The target is a DUF507 domain-containing protein from Clostridiaceae.

Target sequence: MDVESNSILINKDILEKVKTDVNKIKILSNEEEIKVIADEILLILEKRDLTTGKKIVEMTILDRIKQKMKDTTDKDLNVKLYILYRKLEDKKISEDEALRLFEIYVNSEYTEGYI

Starting minibinder: SSRRMRKLREALRAARALREEIRRVAEENEEGAEELEFLLEIVEYVIELMEEAEEEGEVSRQELQILMEALELIKEDFQEVIEAIENQ

Modelled complex:
């Protein structure tokens, strides 16, 4: 029937990667709320059910940091991003400070200049 | 300084030992394998950076501190993954 306006096609490799990343978030997080949210996302993705979900695609700062770690080949940047990710996950820094540091580290990769 | 280089070599030995522990657990467990592979990639980067500094014969205080902090966080993440595997 005609449900194309409410449906999108997703590459299955991309979908499987999303499921894997959500599982990592569940395992790597010490916060129960995050684990519950990760489980809800996994259920939605497995059901393909429907109506939910356009807003769940929004990337958190944690997601942005992990994605950049996957995209870069810069070893120094990777280690700095890992530390940033862990500090944010452990609530040792705020999201605002994590975003500021993230942008500084990524800028350093582009310019190769350090402070 | 020679003192920082000694600490670097000690940290490098610890990083290599941690890498082997992570590999062993990853070989024994299918669950958590992707998380352990992630940690293996990070510890490998730390090891490579430490090896580069050792070859150059110098490391800054800031870089050494960053590398050592990363090692401590990898140890904490590794323990958390072990616990997640055991609680399945």
């Amino acid at each position: 029937m005609d449900v194309e306006s409410n449906s999108i096609l997703i590459n299955k490799d991309i979908l499987e990667k999303v499921k894997t990343d959500v599982n990592k978030i569940k395992i790597l997080s010490n916060e129960e709320e995050i684990k519950v949210i990760a489980d809800e996302i996994l259920l939605i993705l497995e059901k393909r059910d429907l109506t939910t979900g356009k807003k769940i695609v929004e990337m958190t700062i944690l997601d942005r940091i992990k994605q950049k770690m996957k995209d870069t080949t810069d070893k120094d940047l990777n280690v700095k991003l890992y530390i940033l990710y862990r500090k944010l996950e452990d609530k040792k820094i705020s999201e605002d400070e994590a975003l500021r540091l993230f942008e500084i580290y990524v800028n350093s990769e582009y310019t190769e200049g350090y402070i | 300084s020679s003192r920082r280089m000694r600490k670097l070599r000690e940290a490098l030995r610890a990083a290599r030992a941690l890498r082997e522990e992570i590999r062993r657990v990853a070989e024994e467990n299918e669950e958590g394998a992707e998380e352990l592979e992630f940690l293996l990639e990070i510890v490998e980067y730390v090891i490579e950076l430490m090896e580069e500094a050792e070859e150059e014969g110098e490391v800054s205080r800031q870089e050494l501190q960053i590398l050592m902090e990363a090692l401590e966080l990898i140890k904490e993440d590794f323990q958390e993954v072990i616990e997640a595997i055991e609680n399945q």

All the structures and outcomes described here are computed predictions, and none has been checked by experiment.

## Trial 1: L73Y

With L73Y, in binder helix 3, the predicted association with the target improved. The leucine had rested against target Tyr82, Ile83 and Arg86, with a backbone hydrogen bond to Tyr82. Tyrosine kept all of this and also reached target Lys87, while binder Glu30, Gly32 and Glu34 gained backbone hydrogen bonds at target Leu28 and Asn30. Either the ring's longer reach or these outlying bonds may have helped. This variant became the working design.

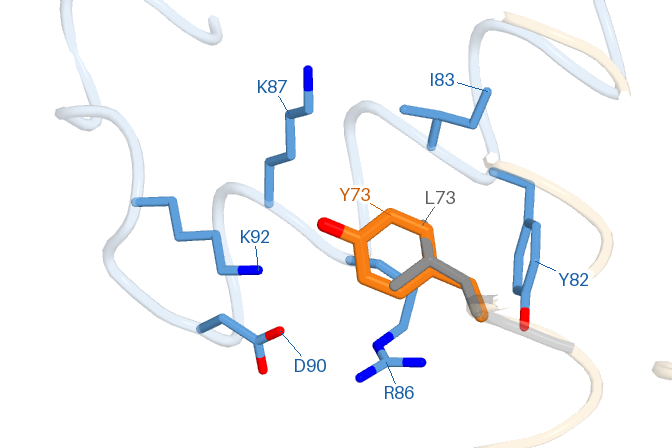
L73Y beside target Tyr82, Ile83, Arg86 and Lys87, with the old side chain gray, the new one orange and target residues blue. The close-ups each come from a single predicted structure, whose polar contacts are dashed; some don't hold up in repeat predictions, and the text doesn't count them.

## Trial 2: A70S

The modelled outcome of A70S, in helix 3, was a loss of engagement, and it was dropped. Serine touched target Ile83 just as alanine had, so the likely cost was placing a hydroxyl against a hydrocarbon side chain that cannot hydrogen-bond with it.

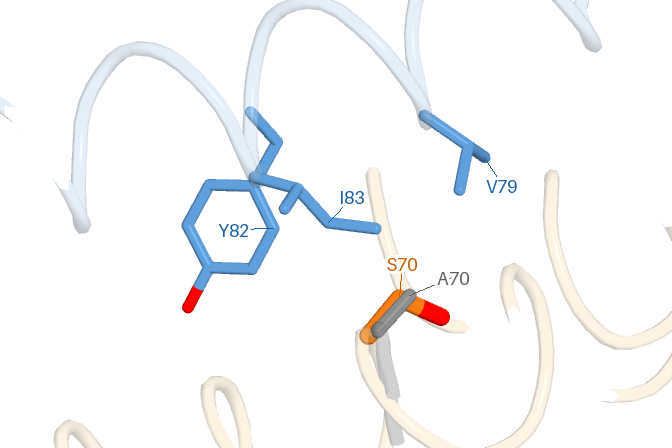
A70S with target Val79, Tyr82 and Ile83.

## Trial 3: V46E/I74Y

Versus the working design, V46E/I74Y was predicted to bind far worse and was discarded. Binder Val46, in helix 2, had covered target Val79, and binder Ile74, in helix 3, had met target Tyr82. The variant could not be placed reliably. A charge against valine and a ring crowding tyrosine are both plausible causes, but they were not separated.

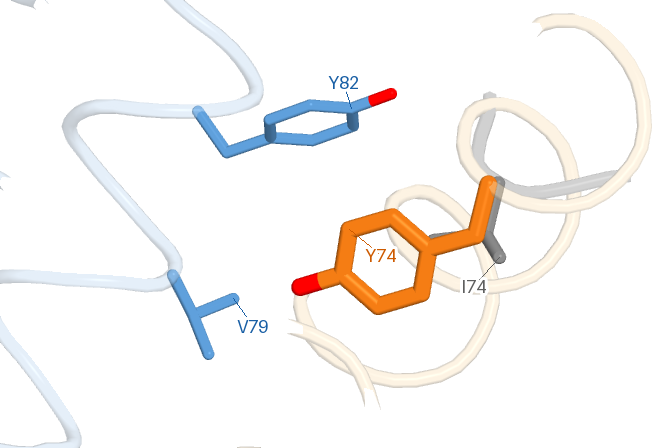
I74Y with target Val79 and Tyr82.

## Trial 4: Y45E/L49Y

Y45E/L49Y, in helix 2, signalled a large loss of predicted affinity and was not kept. Binder Tyr45 had lain against target Lys75 and Asn78, and binder Leu49 against target Lys75 and Asp76. No dependable arrangement of the complex emerged, so lost packing at 45 and excess bulk at 49 remain guesses.

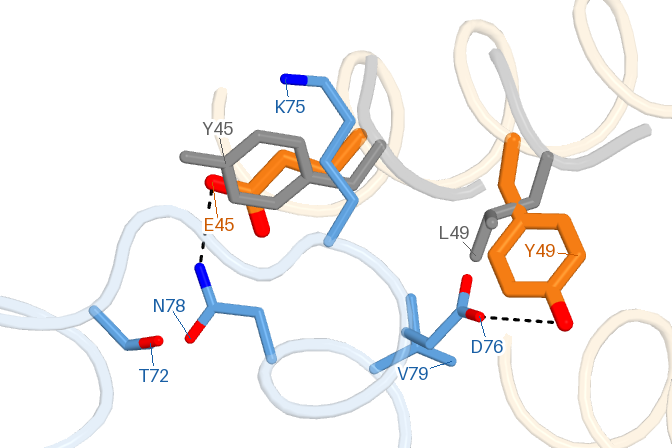
Y45E/L49Y with target Lys75, Asp76, Asn78 and Val79.

## Trial 5: L49Q/I66V

With L49Q/I66V, the computed association deteriorated sharply, and both were set aside. Binder Gln49 kept the leucine's neighbours and added a hydrogen bond to the backbone of target Lys75. In helix 3, binder Ile66 had leaned on target Lys80, whereas the shorter valine only grazed target Val79 and Ile83. Both replacements removed nonpolar surface, which may have outweighed the new bond.

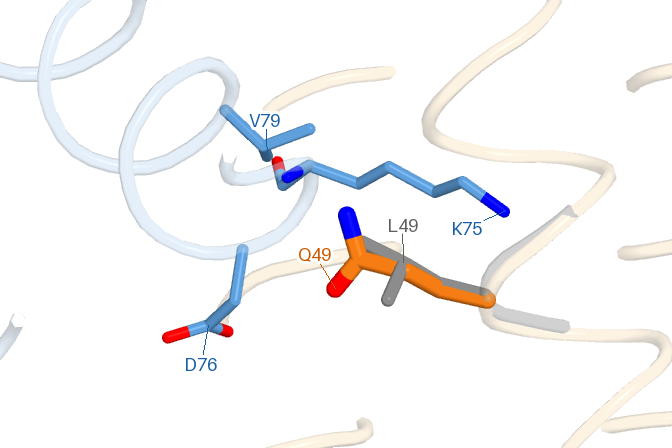
L49Q with target Lys75, Asp76 and Val79.

## Trial 6: E20G

The predicted outcome of E20G was essentially no change in engagement. Neither residue at this helix 1 position made lasting contact with the target, and the glutamate stayed.

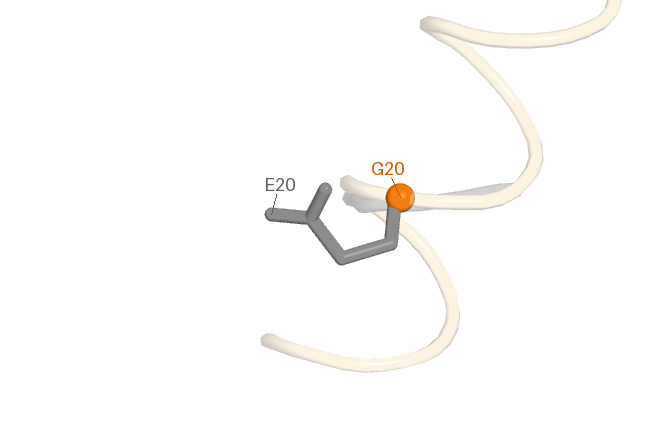
E20G, with no target residue near enough to draw.

## Trial 7: Y45Q

Compared with the working design, Y45Q was expected to bind about equally well. Glutamine still lay along target Lys75 and Asn78 and added a hydrogen bond to the latter, suggesting that a long, neutral polar side chain can stand in for the ring. Tyrosine was retained.

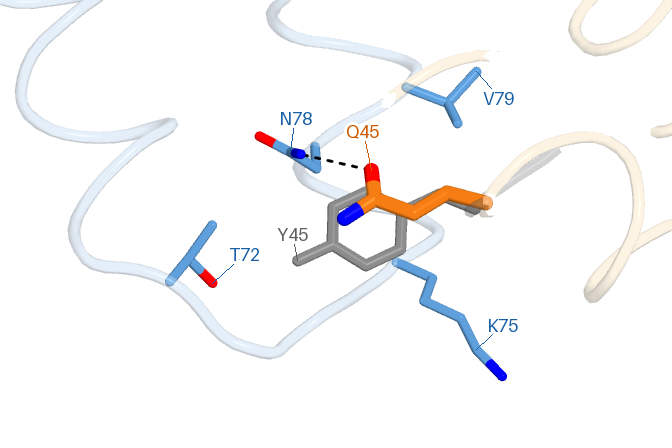
Y45Q with target Thr72, Lys75, Asn78 and Val79.

## Trial 8: E48H/A70I

E48H/A70I pointed to a steep fall in modelled affinity and was rejected. In helix 2, binder Glu48 had formed a salt bridge with target Lys75, while histidine found no steady partner. Binder Ile70 spread beyond target Ile83 onto Val79 and Tyr82, and the binder shifted position. The bulkier side chain may have acted as a wedge, though the lost salt bridge could matter as much.

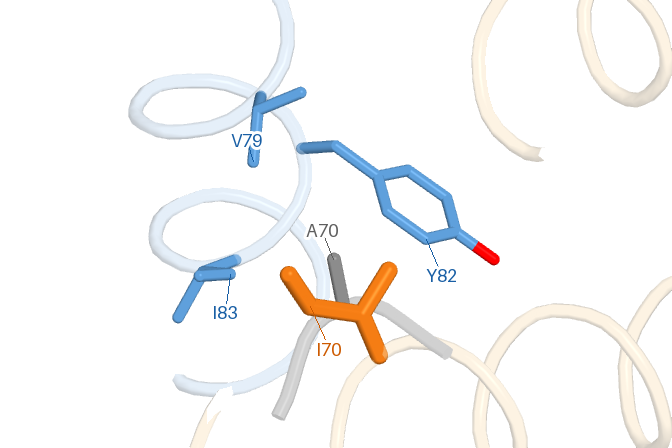
A70I with target Val79, Tyr82 and Ile83.

## Trial 9: A70K

With A70K, the predicted association weakened greatly, so alanine stayed. Its methyl group had fitted against target Ile83, whereas the lysine variant had no trustworthy placement. Taken with the serine and isoleucine variants, this suggests a site suited to something both small and nonpolar.

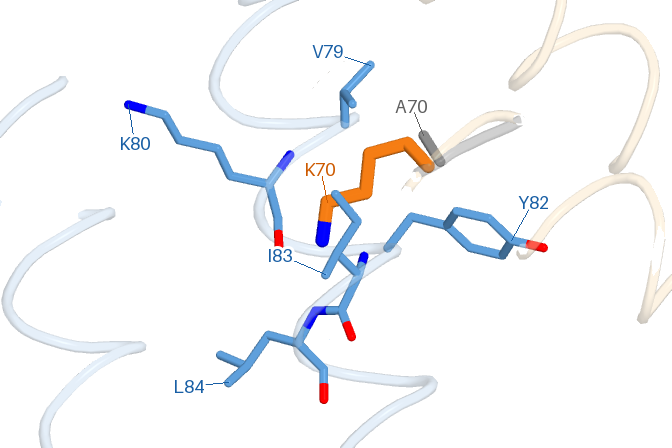
A70K laid onto the working design's pose, with target Val79, Lys80, Tyr82 and Ile83.

## Trial 10: A84L

For computed engagement, A84L made little difference and was not adopted. Binder Ala84, late in helix 3, had touched target Lys24 and Leu28, but leucine held no consistent contact. The outlying backbone bonds to target Leu28 and Asn30 also vanished, hinting that this patch contributes little.

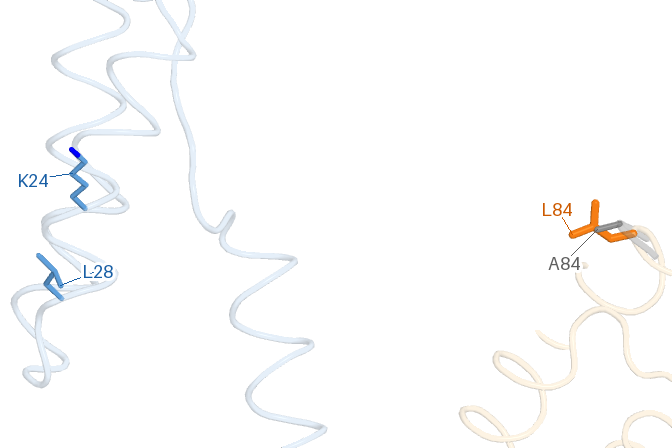
A84L with target Lys24 and Leu28.

## Trial 11: Y73L/I74L

Against the working design, Y73L/I74L was predicted to bind about as well and was not carried forward. Restoring binder Leu73 gave up the contact with target Lys87, while binder Leu74 kept isoleucine's packing and backbone hydrogen bond with target Tyr82. Since Y73L alone would recreate the starting design, I74L may have compensated, although the contacts do not show how.

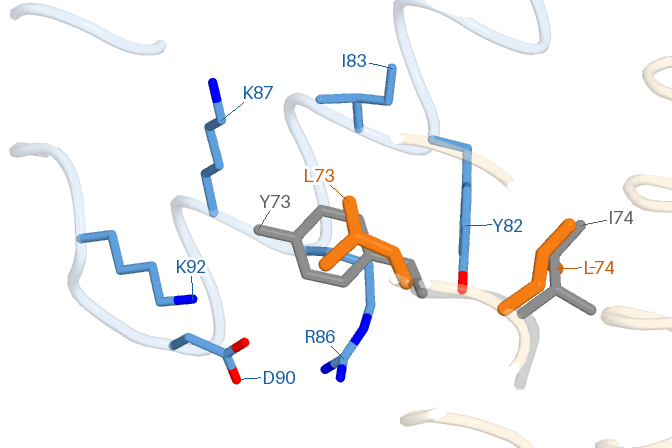
Y73L/I74L with target Tyr82, Ile83, Arg86 and Lys87.

## Trial 12: E69Q

E69Q, in helix 3, registered as roughly neutral for predicted affinity. Glutamine stayed against target Ile83 but lost the salt bridge to target Lys87. That ion pair may be worth little, as is common where water competes for the charges. Glutamate remained.

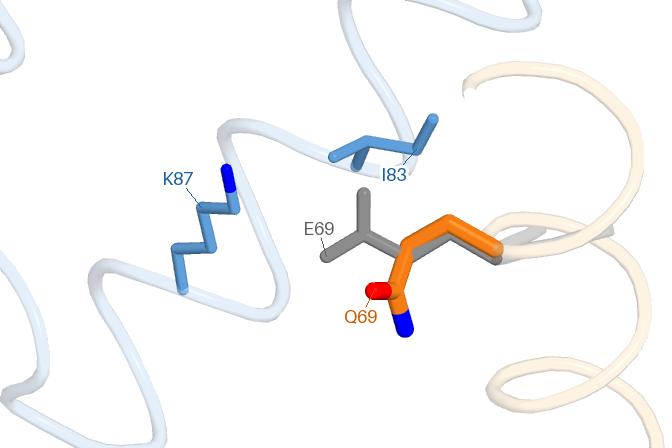
E69Q with target Ile83 and Lys87.

## Trial 13: F38E

With F38E, in helix 2, the modelled association seemed to hold. Phenylalanine had covered target Lys66, Met69 and Tyr82, while glutamate merely brushed Lys66. Binder Ile42 also lost touch with target Met69, so this edge of the interface appears dispensable despite its packing. The replacement was not kept.

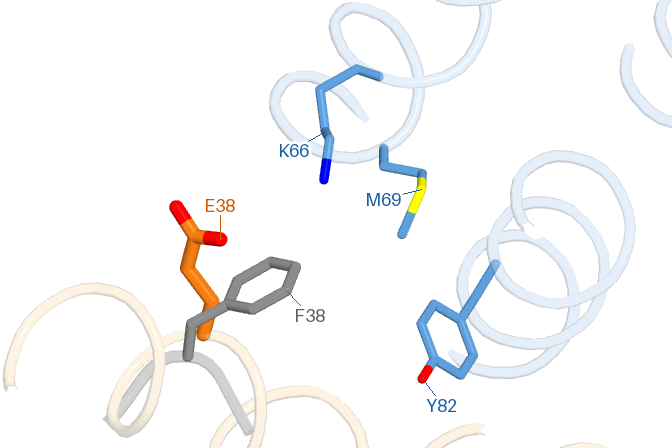
F38E with target Lys66, Met69 and Tyr82.

## Trial 14: I42L

The outcome of I42L, a turn further along helix 2, was no appreciable change in predicted engagement. Leucine kept the contact with target Tyr82 and gave up target Met69, again suggesting a minor role for the methionine. Isoleucine stayed.

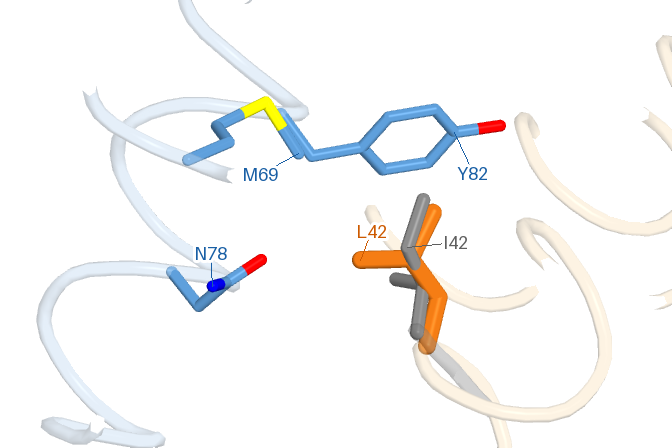
I42L with target Met69, Asn78 and Tyr82.

## Trial 15: E31G/E80R

Relative to the working design, E31G/E80R was computed to bind similarly, and neither was adopted. In the binder's loop, Glu31 had only skimmed target Leu28 and Asn30, and glycine made no lasting contact. In helix 3, binder Glu80 had rested on target Ile27, whereas arginine sat near the like charge of target Arg86 without forming a salt bridge.

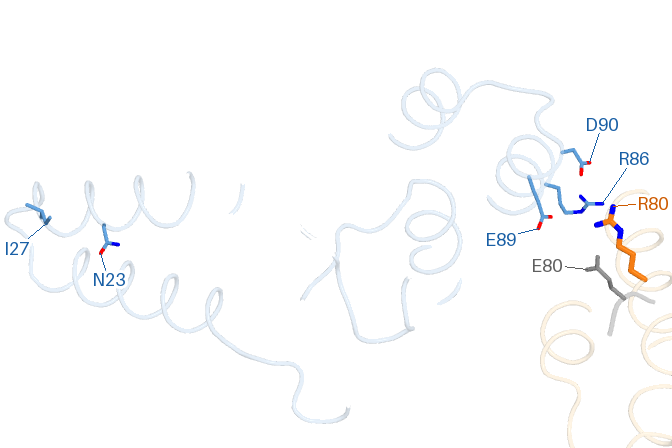
E80R with target Ile27, Arg86, Glu89 and Asp90.

## Trial 16: Y73L/E76Y

Y73L/E76Y indicated a loss of predicted affinity and was dropped. Binder Glu76, in helix 3, had paired with target Arg86 despite lying near the like charge of target Asp90, and tyrosine scarcely reached the arginine. Losing that salt bridge may have hurt, but undoing L73Y, and with it the contact to target Lys87, could also account for the result.

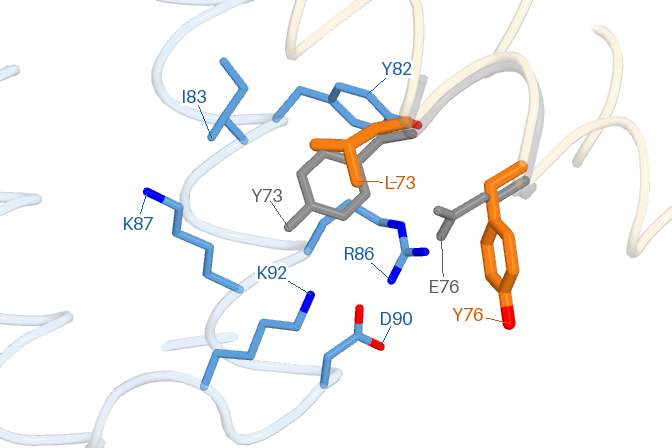
Y73L/E76Y with target Tyr82, Arg86, Lys87 and Asp90.

## Trial 17: I74L/E80R

With I74L/E80R, the predicted association improved, and both joined L73Y in the working design. Binder Leu74 preserved the packing and backbone hydrogen bond with target Tyr82. Binder Arg80 left target Ile27 and again approached target Arg86, but this time formed a salt bridge with target Asp90.

The new ion pair or a better fit of leucine could explain the gain, but neither replacement was tried alone. Binder Tyr73 also gained a hydrogen bond to target Lys92, although that bond had appeared in several variants that brought no improvement.

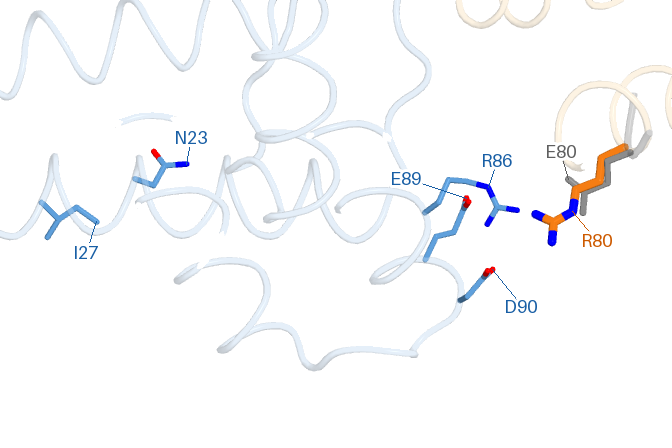
E80R with target Asn23, Ile27, Arg86 and Asp90.

## Trial 18: E27A

The modelled result of E27A was about the same engagement as the working design. Neither glutamate nor alanine held a contact with the target from this helix 1 site, and the replacement was left out.

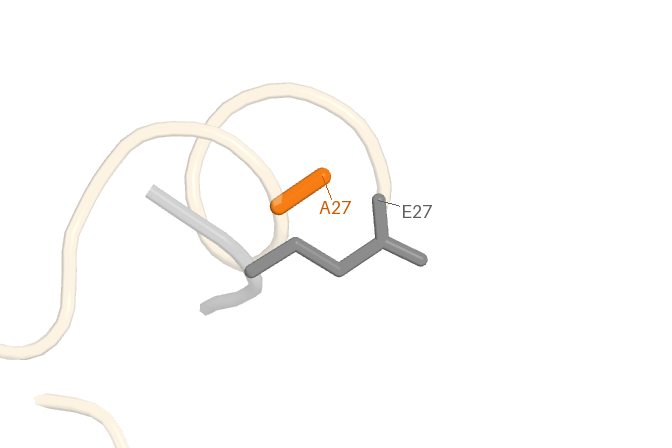
E27A, with no target residue close enough to show.

## The final design

The best design overall was L73Y/I74L/E80R, predicted to bind better than the start through a confidently modelled interface.

Final sequence: SSRRMRKLREALRAARALREEIRRVAEENEEGAEELEFLLEIVEYVIELMEEAEEEGEVSRQELQILMEALEYLKEDFQRVIEAIENQ

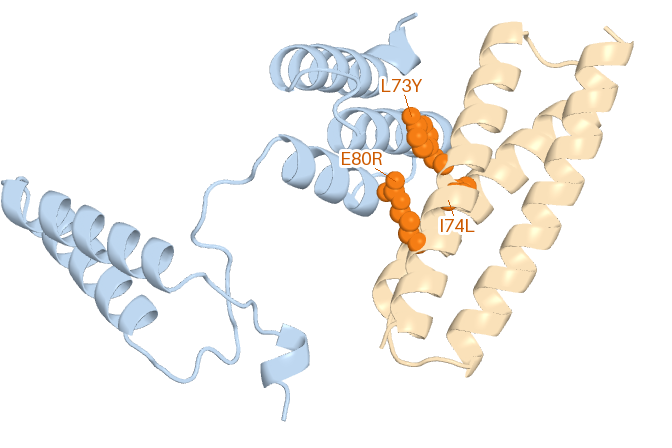
The whole final complex, with the target pale blue, the binder pale orange and the side chains that differ from the start as orange spheres.

## What this target wants

The predictions favor a binder whose helices 2 and 3 lay closely fitting nonpolar side chains over target Val79, Tyr82 and Ile83. The clearest preferences are alanine at binder position 70 and tyrosine at 73. Binder Val46, Leu49, Ile66 and Leu74 complete this aliphatic surface, though the evidence for them comes only from paired replacements.

Around that core, the favored design matches charges: binder Glu48 and Glu52 meet target Lys75, binder Glu76 and Asp77 meet target Arg86, and binder Arg80 meets target Asp90. None of these bridges was tested in isolation. Binder positions 38, 42, 45 and 69 each tolerated a single replacement, as did the peripheral positions 20, 27 and 84.

The predictions argue most directly against a polar or long, charged side chain at binder position 70, and probably against extra bulk there. They also disfavor combinations that put charge, polarity or large rings in place of the aliphatic residues at 46, 49 and 74, even when a new hydrogen bond comes with them.